# Side-chain replacements in an antibody against the ParE toxin

A phenylalanine on a helix, flanked by charged and polar side chains, is the most distinctive residue of this site on ParE, the toxin of a type II parDE toxin-antitoxin system from Hyphomicrobiales. The binder was an antibody Fv.

Target sequence: MKSRRVSFSEQAQADLFEIETWLEAQISKQTARRYVDRLIETCTKLDLASNRGSSRDDVVAGLRVIGFERRITIAFVVDETDVLILRLFRSGKDWETAFGDD

Starting antibody: VH: QVQLVQSGAEVKKPGASVKVSCKGSGYTFTSQVMHWVRQAPGQRLEWIGEIFPRNRETKYNQKFKGRVTLTVDISASTAYMELSSLRSEDTAVYYCAREDISKSLAIWGQGTLVTVSS VL: DVVMTQSPLSLPVTPGEPASISCRSSQSLLYSNVLRRLNWYLQKPGQSPQLLIYGGSLRASGVPDRFSGSGSGTDFTLKISRVEAEDVGVYYCMQTLHDPHTFGQGTKVEIK

The predicted pose of the binder on its target:
């Protein structure tokens, strides 16, 4: 069982701030914080289970995605030693275009 | 355009109260937390508290020991900060500031000078 | 209260040269082991504060790329790669993880 280092891109960190602010507006400040905590915990657990989710090589080579609570799509890449969380998207269909111009 | 426009400068005597208004425009007033921050002459910025307009939930810096009250008038898209039992040390510029998607104070009002003098 | 300590408190600079400002927190500002609840603001003379950096290292919208932030738990740095005349003012770090939210003392940047 390989252990990998999990890190978050700058864009993924900005995505987390945006998700928290959006959830605060929808629910409450306390619930939004708890949700983001659980989301981050799920991302961090990819250190041991890095091959979870679906391959989306059709979008970007090496890309993997996994859903979180049917609300968030976690987009990440995996190599021998690392997992990099690239983006965190709210539920919806336009996340694929975020990679098309990059 | 998102704007926060504050009420004008005030001169007060010790022991009085002051109520500063902050009118938000260009966004849905109930969707973002409003903060209040002050700056005494030559001093650092000091956080007073916050209010979420949708449910009027507040959080206060305990330094003000119940002298501060944050309220909103949703129909007027206006937040208010009232500070009672004024002291000369309360002389400061008072700012309202709104959170944005970065969960940070990105939009600030122009400031309201409150002068407390005998 | 979490104490935020800035260094230096006064920073005379020559235009075109780099500048660096330090901010130290008495408690960790790491949120959920990933995010930093640390912001940087610039208050230009006679103006309201403006957000430069959030999350310790993320540039706010419209902020030039000569501004960068770094750090993690308790030690944070704001760097200006090439200081310009419009960069003068007082820079503040602010923590928003612990109640009450607190600011550093400010660092006055001025042209020497």
């Amino acid at each position: 069982m390989k252990s990998r280092r999990v890190s978050f891109s700058e864009q993924a960190q900005a995505d987390l701030f945006e998700i928290e602010t959006w959830l605060e507006a929808q629910i409450s400040k306390q619930t939004a914080r708890r949700y983001v905590d659980r989301l981050i915990e799920t991302c961090t657990k990819l250190d041991l289970a890095s091959n979870r989710g679906s391959s989306r090589d059709d979008v970007v080579a090496g890309l993997r995605v996994i859903g979180f609570e049917r609300r968030i799509t976690i987009a990440f890449v995996v190599d021998e030693t690392d997992v990099l969380i690239l983006r965190l998207f709210r539920s919806g269909k336009d996340w694929e275009t975020a990679f098309g111009d990059d | 355009q998102v704007q926060l426009v504050q009420s004008g400068a005030e001169v007060k005597k010790p022991g009085a109260s002051v109520k500063v208004s902050c009118k938000g425009s260009g966004y849905t007033f109930t969707s973002q937390v409003m903060h209040w921050v002050r700056q005494a002459p030559g001093q650092r910025l000091e956080w007073i508290g916050e209010i979420f307009p949708r449910n009027r939930e507040t959080k206060y810096n305990q330094k003000f020991k119940g002298r501060v009250t944050l309220t909103v008038d949703i129909s007027a898209s206006t937040a208010y900060m009232e500070l009672s039992s004024l002291r000369s040390e309360d002389t400061a510029v008072y700012y309202c500031a709104r959170e944005d998607i970065s969960k940070s104070l990105a939009i600030w009002g122009q400031g309201t000078l409150v002068t407390v003098s005998s | 209260d979490v104490v935020m300590t800035q260094s230096p408190l006064s920073l005379p600079v020559t235009p075109g040269e780099p500048a660096s400002i330090s901010c130290r927190s008495s408690q960790s500002l790491l949120y959920s082991n990933v995010l930093r609840r640390l912001n940087w603001y610039l208050q230009k003379p006679g103006q309201s504060p403006q957000l430069l950096i959030y999350g310790g290292s993320l540039r706010a919208s419209g902020v030039p790329d000569r501004f960068s932030g770094s750090g993690s738990g308790t030690d944070f740095t704001l760097k200006i790669s090439r200081v310009e005349a419009e960069d003068v003012g007082v820079y503040y770090c602010m923590q928003t993880l612990h109640d009450p939210h607190t600011f550093g003392q400010g660092t006055k940047v001025e042209i020497k």

All structures and binding effects described here were predicted by computation, and none was measured. Heavy- and light-chain residues carry the prefixes H: and L:, target residues carry none, and numbering is sequential along each chain. Each variant was made from, and compared with, the best design so far, called the parent.

## 1. H:V33->S and H:I101->V

Scoring placed H:V33->S with H:I101->V above the parent in predicted binding. In CDR-H1, H:V33 had made no lasting contact, whereas serine hydrogen-bonded to K29. In CDR-H3, valine kept the isoleucine's contacts with E18 and T21 and added a main-chain hydrogen bond with E18. Either change could have helped, and both were carried forward.

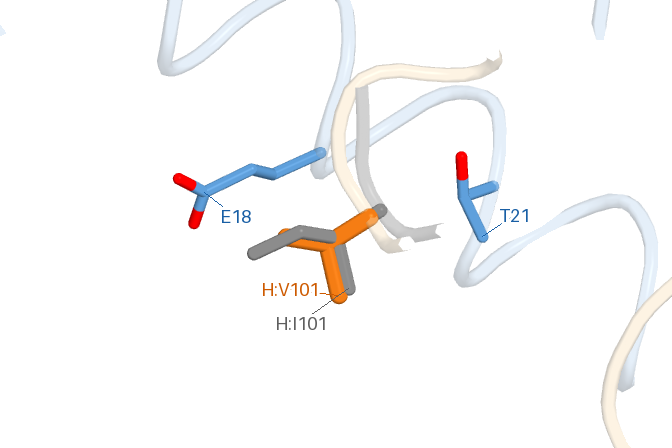
H:I101->V beside E18 and T21, with the old side chain gray, the new one orange and target residues blue. Each close-up shows one of several predicted models, with close polar atoms joined by dashes; a bond that most other predictions lack is treated as absent in the text.

## 2. L:Y31->R and L:S32->Y

Owing to L:Y31->R and L:S32->Y in CDR-L1, the modelled complex weakened. The arginine formed salt bridges with E20 and D37, but L:R37 lost its own bridge to E20. The new tyrosine rested on D37, without the serine's hydrogen bond to it or contact with I40. The parent was retained.

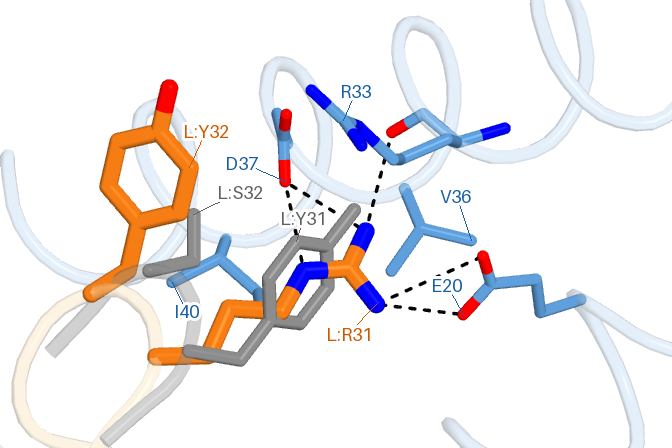
L:Y31->R and L:S32->Y near target E20, R33, D37 and I40.

## 3. L:R37->Y

Following L:R37->Y, the target was predicted to be bound better than by the parent. This CDR-L1 position still lay against F17, traded its salt bridge with E20 for a hydrogen bond, and gained packing against R33. A neutral ring probably suited the space beside R33 better than another positive charge. The replacement was kept.

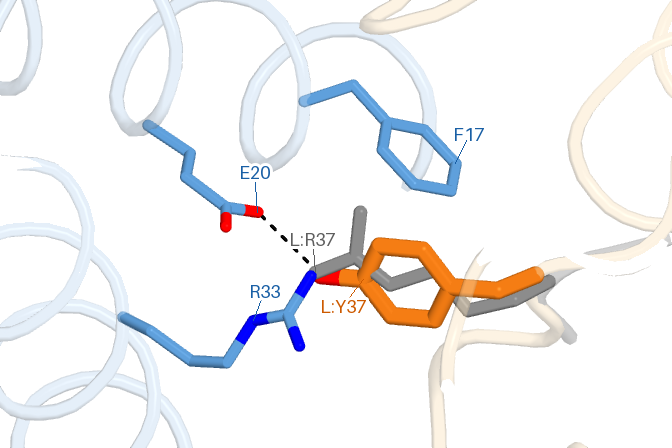
L:R37->Y among target F17, E20 and R33.

## 4. L:Y37->Q and L:Y54->E

L:Y37->Q with L:Y54->E rendered the antibody a less potent binder in the model, and neither was kept. Both tyrosines had lain against F17. Glutamine offered only a hydrogen bond to R33, and the glutamate, in the framework, found no stable partner. Stripping two rings from F17 was a plausible cause.

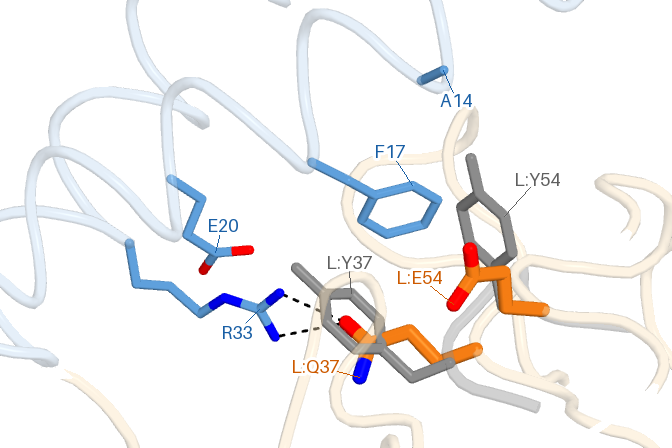
L:Y37->Q and L:Y54->E with target A14, F17, E20 and R33.

## 5. L:L35->E and L:S57->N

L:L35->E with L:S57->N appeared highly detrimental to predicted binding, and the pair was dropped. The CDR-L1 leucine had nestled among Q13, L16, F17 and I40, whereas glutamate only grazed Q13. Position L:57, in CDR-L2, made marginal contact either way, so placing a charge on a largely hydrophobic patch was the likelier cause.

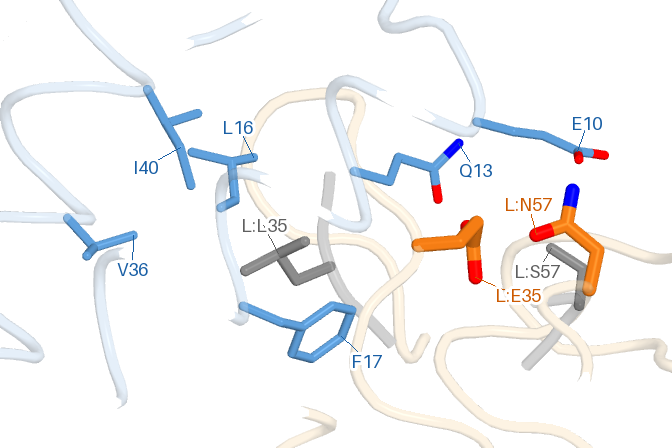
L:L35->E and L:S57->N near target E10, Q13, L16, F17 and I40.

## 6. L:Y31->W and L:L97->R

The computed verdict on L:Y31->W with L:L97->R was that binding worsened. Tryptophan reproduced the tyrosine's contacts with R33 and D37. The CDR-L3 arginine gained a main-chain hydrogen bond to R33 but brought two positive charges together. Repulsion may have outweighed that bond, although the larger ring could also have contributed. Neither was kept.

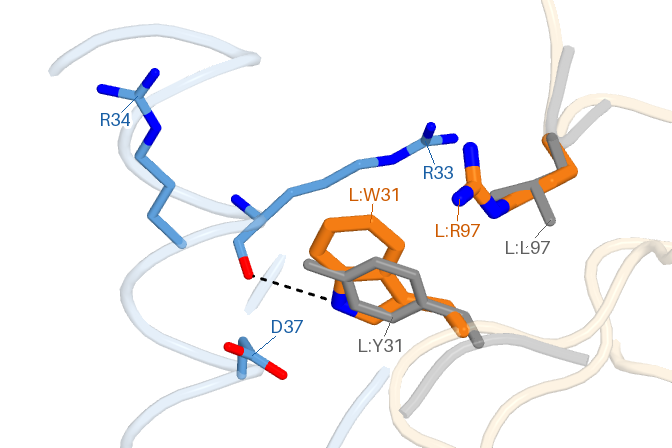
L:Y31->W and L:L97->R beside target R33, R34 and D37.

## 7. H:V101->Y

Scoring of H:V101->Y put its predicted binding about level with the parent's. Tyrosine made the same contacts with E18 and T21, where the hydrogen bonds used the antibody's backbone and so needed no particular side chain. Valine stayed.

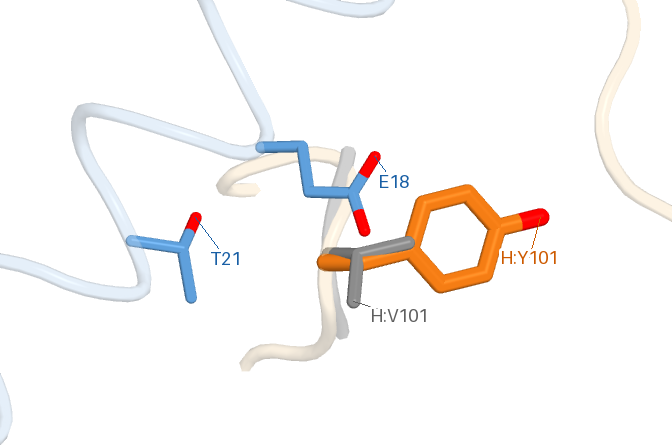
H:V101->Y beside target E18 and T21.

## 8. L:S32->R

Owing to L:S32->R, the modelled complex strengthened. Serine had hydrogen-bonded to D37 and touched I40; arginine lay along both and formed a salt bridge with D37. Its long stem and charged tip seemed well matched to a hydrophobic residue beside an acid. Elsewhere, H:V101 and H:S102 gained contact with F17, while H:E50 lost its bridge to K29. This variant became the parent.

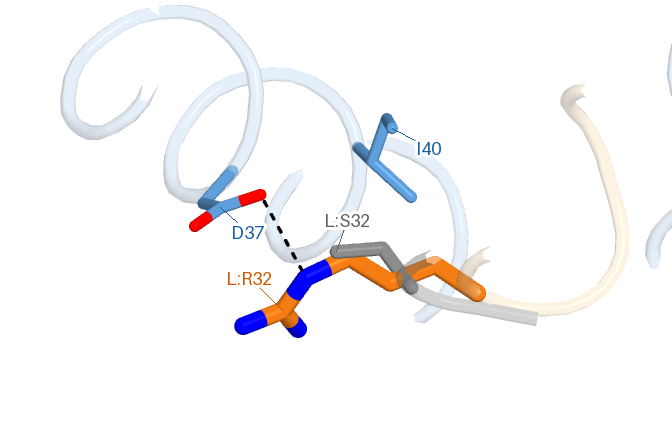
L:S32->R with target D37 and I40.

## 9. H:Q32->S and L:Y54->V

Following H:Q32->S and L:Y54->V, the target was expected to be bound about as well as by the parent, which was retained. Neither residue at H:32 engaged the target, and valine gave up the tyrosine's contact with F17. That ring therefore seemed dispensable, suggesting that variant 4 had suffered from losing L:Y37 or from the charge of L:E54.

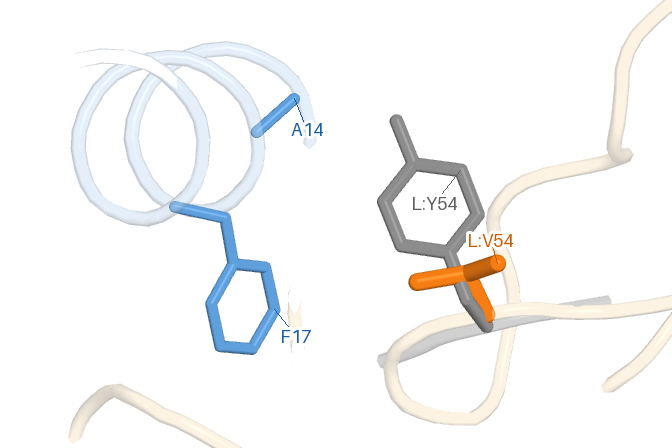
L:Y54->V near target A14 and F17.

## 10. L:G55->Y

L:G55->Y rendered the antibody far less potent in predicted binding and was discarded. The CDR-L2 glycine had hydrogen-bonded to Q13 through its backbone. Tyrosine reached F17 but lost that bond, and H:V101 lost contact with F17. The ring probably crowded a closely fitted spot.

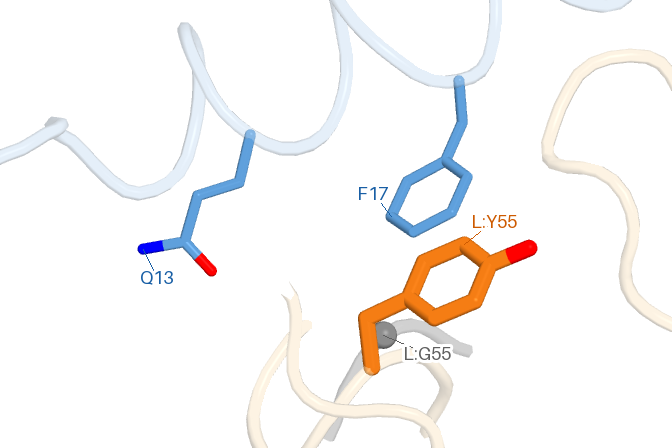
L:G55->Y beside target Q13 and F17.

## 11. H:V101->D and L:L58->F

H:V101->D with L:L58->F appeared detrimental to binding in the model. Aspartate gained a backbone hydrogen bond to T21 but gave up packing against F17 and E18. In CDR-L2, phenylalanine kept the leucine's contacts with E10, Q13 and A14 but missed F17. Poorer coverage of F17 by either could have explained the decline, and neither was kept.

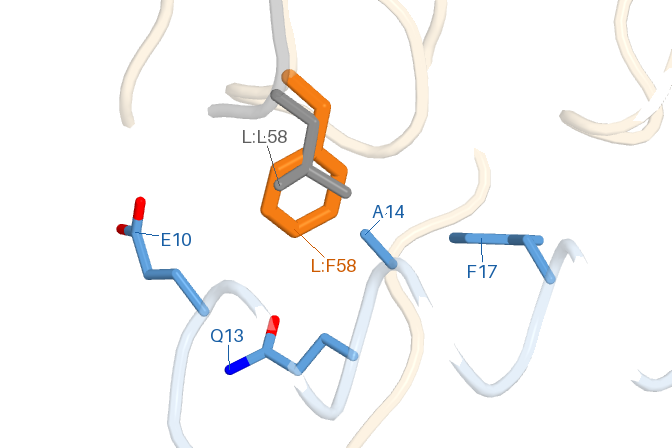
L:L58->F with target E10, Q13, A14 and F17.

## 12. H:S31->D

For H:S31->D, the verdict was that predicted binding held steady. Both residues leaned on A25 from CDR-H1, and the added charge found no partner. H:R54 lost a hydrogen bond to the I27 backbone at no evident cost. Serine stayed.

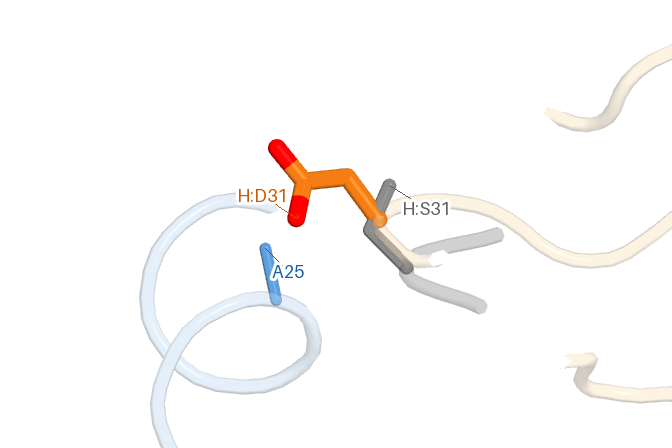
H:S31->D beside target A25.

## 13. L:G55->M

Scoring of L:G55->M placed it below the parent in predicted binding. Methionine touched Q13 and F17 but, like tyrosine, forfeited the backbone hydrogen bond to Q13. Its smaller penalty was consistent with a flexible chain fitting a cramped space more easily than a ring. Glycine was retained.

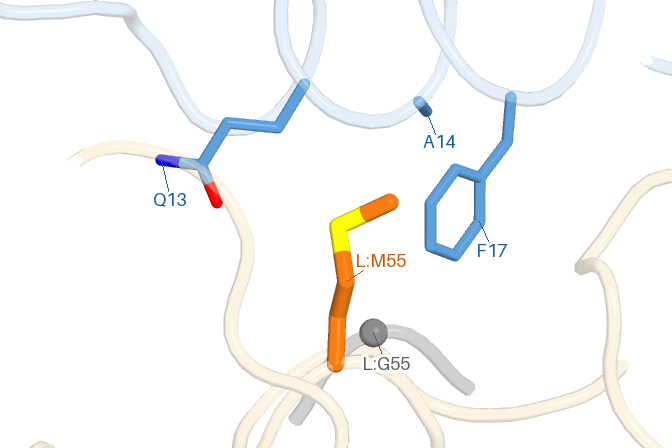
L:G55->M near target Q13, A14 and F17.

## 14. H:R54->L and L:L35->I

With H:R54->L and L:L35->I, the modelled complex stayed about as stable as before. In CDR-H2, hydrogen bonds to the A25 and I27 backbone gave way to glancing contacts. Isoleucine lost I40 but still covered L16 and F17, apparently preserving what glutamate had removed in variant 5. The parent stood.

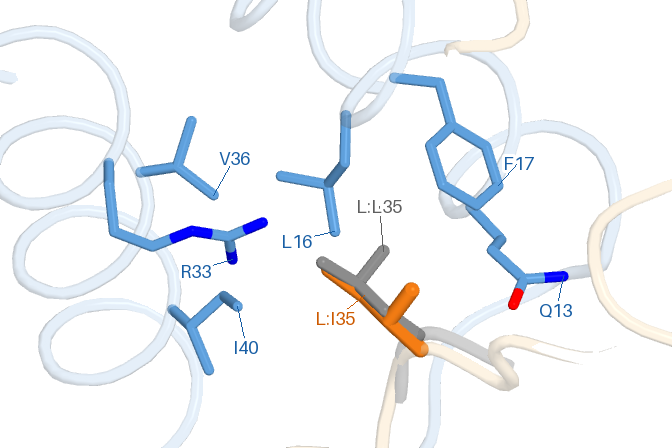
L:L35->I among target residues including L16, F17 and I40.

## 15. L:Y31->R

Following L:Y31->R alone, the target was predicted to be bound about as well as by the parent, which was retained. New salt bridges with E20 and D37 may have been offset by proximity to the positive R33 and by L:V34 losing L16 and I40. This pointed to L:S32->Y as the liability in variant 2, although the parent had since changed.

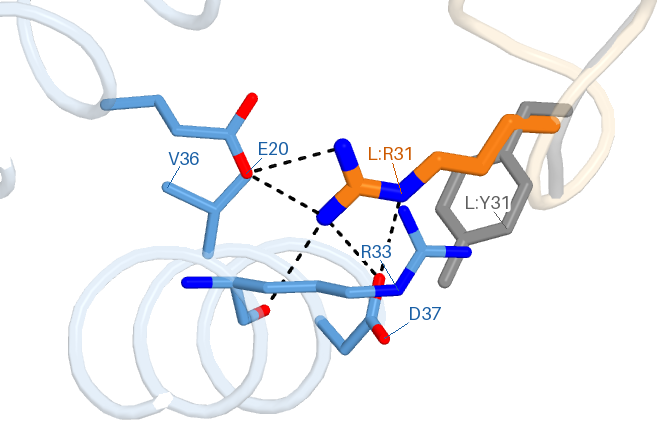
L:Y31->R with target E20, R33, V36 and D37.

## 16. L:V34->D

L:V34->D rendered the antibody a far less potent binder in the model and was dropped. The CDR-L1 valine had fitted against F8, L16 and I40, of which aspartate kept only F8. A carboxylate is costly to remove from water, and this nonpolar patch presumably offered little in return.

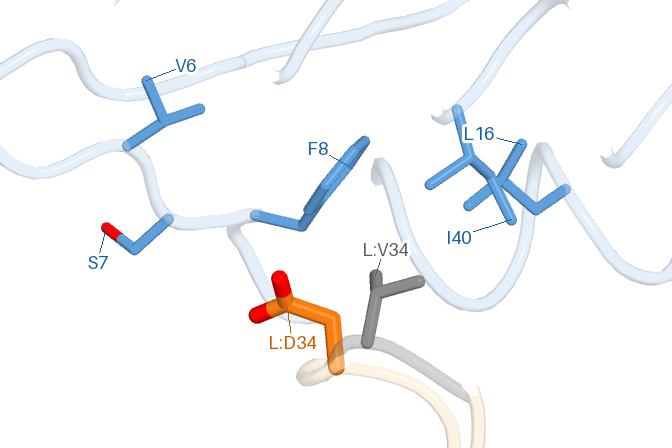
L:V34->D near target F8, L16 and I40.

## 17. H:V101->I

H:V101->I appeared inconsequential for predicted binding, so valine stayed. Both side chains lay against F17 and E18. Because restoring the starting residue made little difference, H:V33->S was the likelier source of the gain in variant 1, though the comparison involved a different parent.

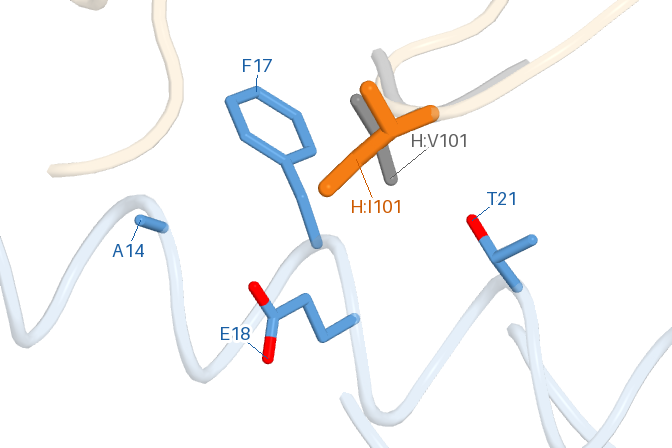
H:V101->I with target A14, F17, E18 and T21.

## The resulting design and the target's preferences

The best design was variant 8, which combined H:V33->S, H:I101->V, L:R37->Y and L:S32->R. It was predicted to bind far better than the starting antibody, with a confidently modelled interface.

Final antibody: VH: QVQLVQSGAEVKKPGASVKVSCKGSGYTFTSQSMHWVRQAPGQRLEWIGEIFPRNRETKYNQKFKGRVTLTVDISASTAYMELSSLRSEDTAVYYCAREDVSKSLAIWGQGTLVTVSS VL: DVVMTQSPLSLPVTPGEPASISCRSSQSLLYRNVLRYLNWYLQKPGQSPQLLIYGGSLRASGVPDRFSGSGSGTDFTLKISRVEAEDVGVYYCMQTLHDPHTFGQGTKVEIK

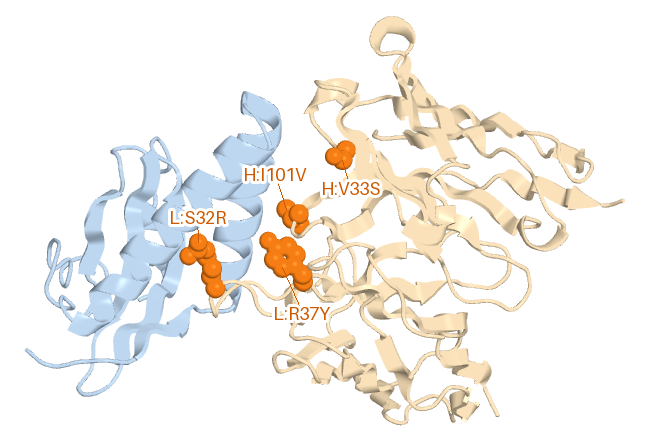
The final complex, with the target pale blue, the antibody pale orange and side chains that differ from the start as orange spheres.

The predictions favored a hydrophobic center supplied by CDR-L1, with aliphatic side chains at L:34 and L:35 covering F8, L16, F17 and I40. Around F17 they favored tyrosine at L:37 and glycine at L:55 and, less certainly, leucine at L:58 and an uncharged residue at H:101, where valine, isoleucine and tyrosine served about equally. Nearby charges were best met by arginine at L:32 for D37 and probably serine at H:33 for K29. Positions H:31, H:32, H:54, L:31 and L:54 each tolerated at least one replacement.

The predictions argued most strongly against acids on the hydrophobic patch and bulk at L:55, and more tentatively against arginine at L:97 beside R33. Added contacts alone did not ensure better predicted binding: the favored side chains matched the local chemistry while leaving the hydrophobic center in place.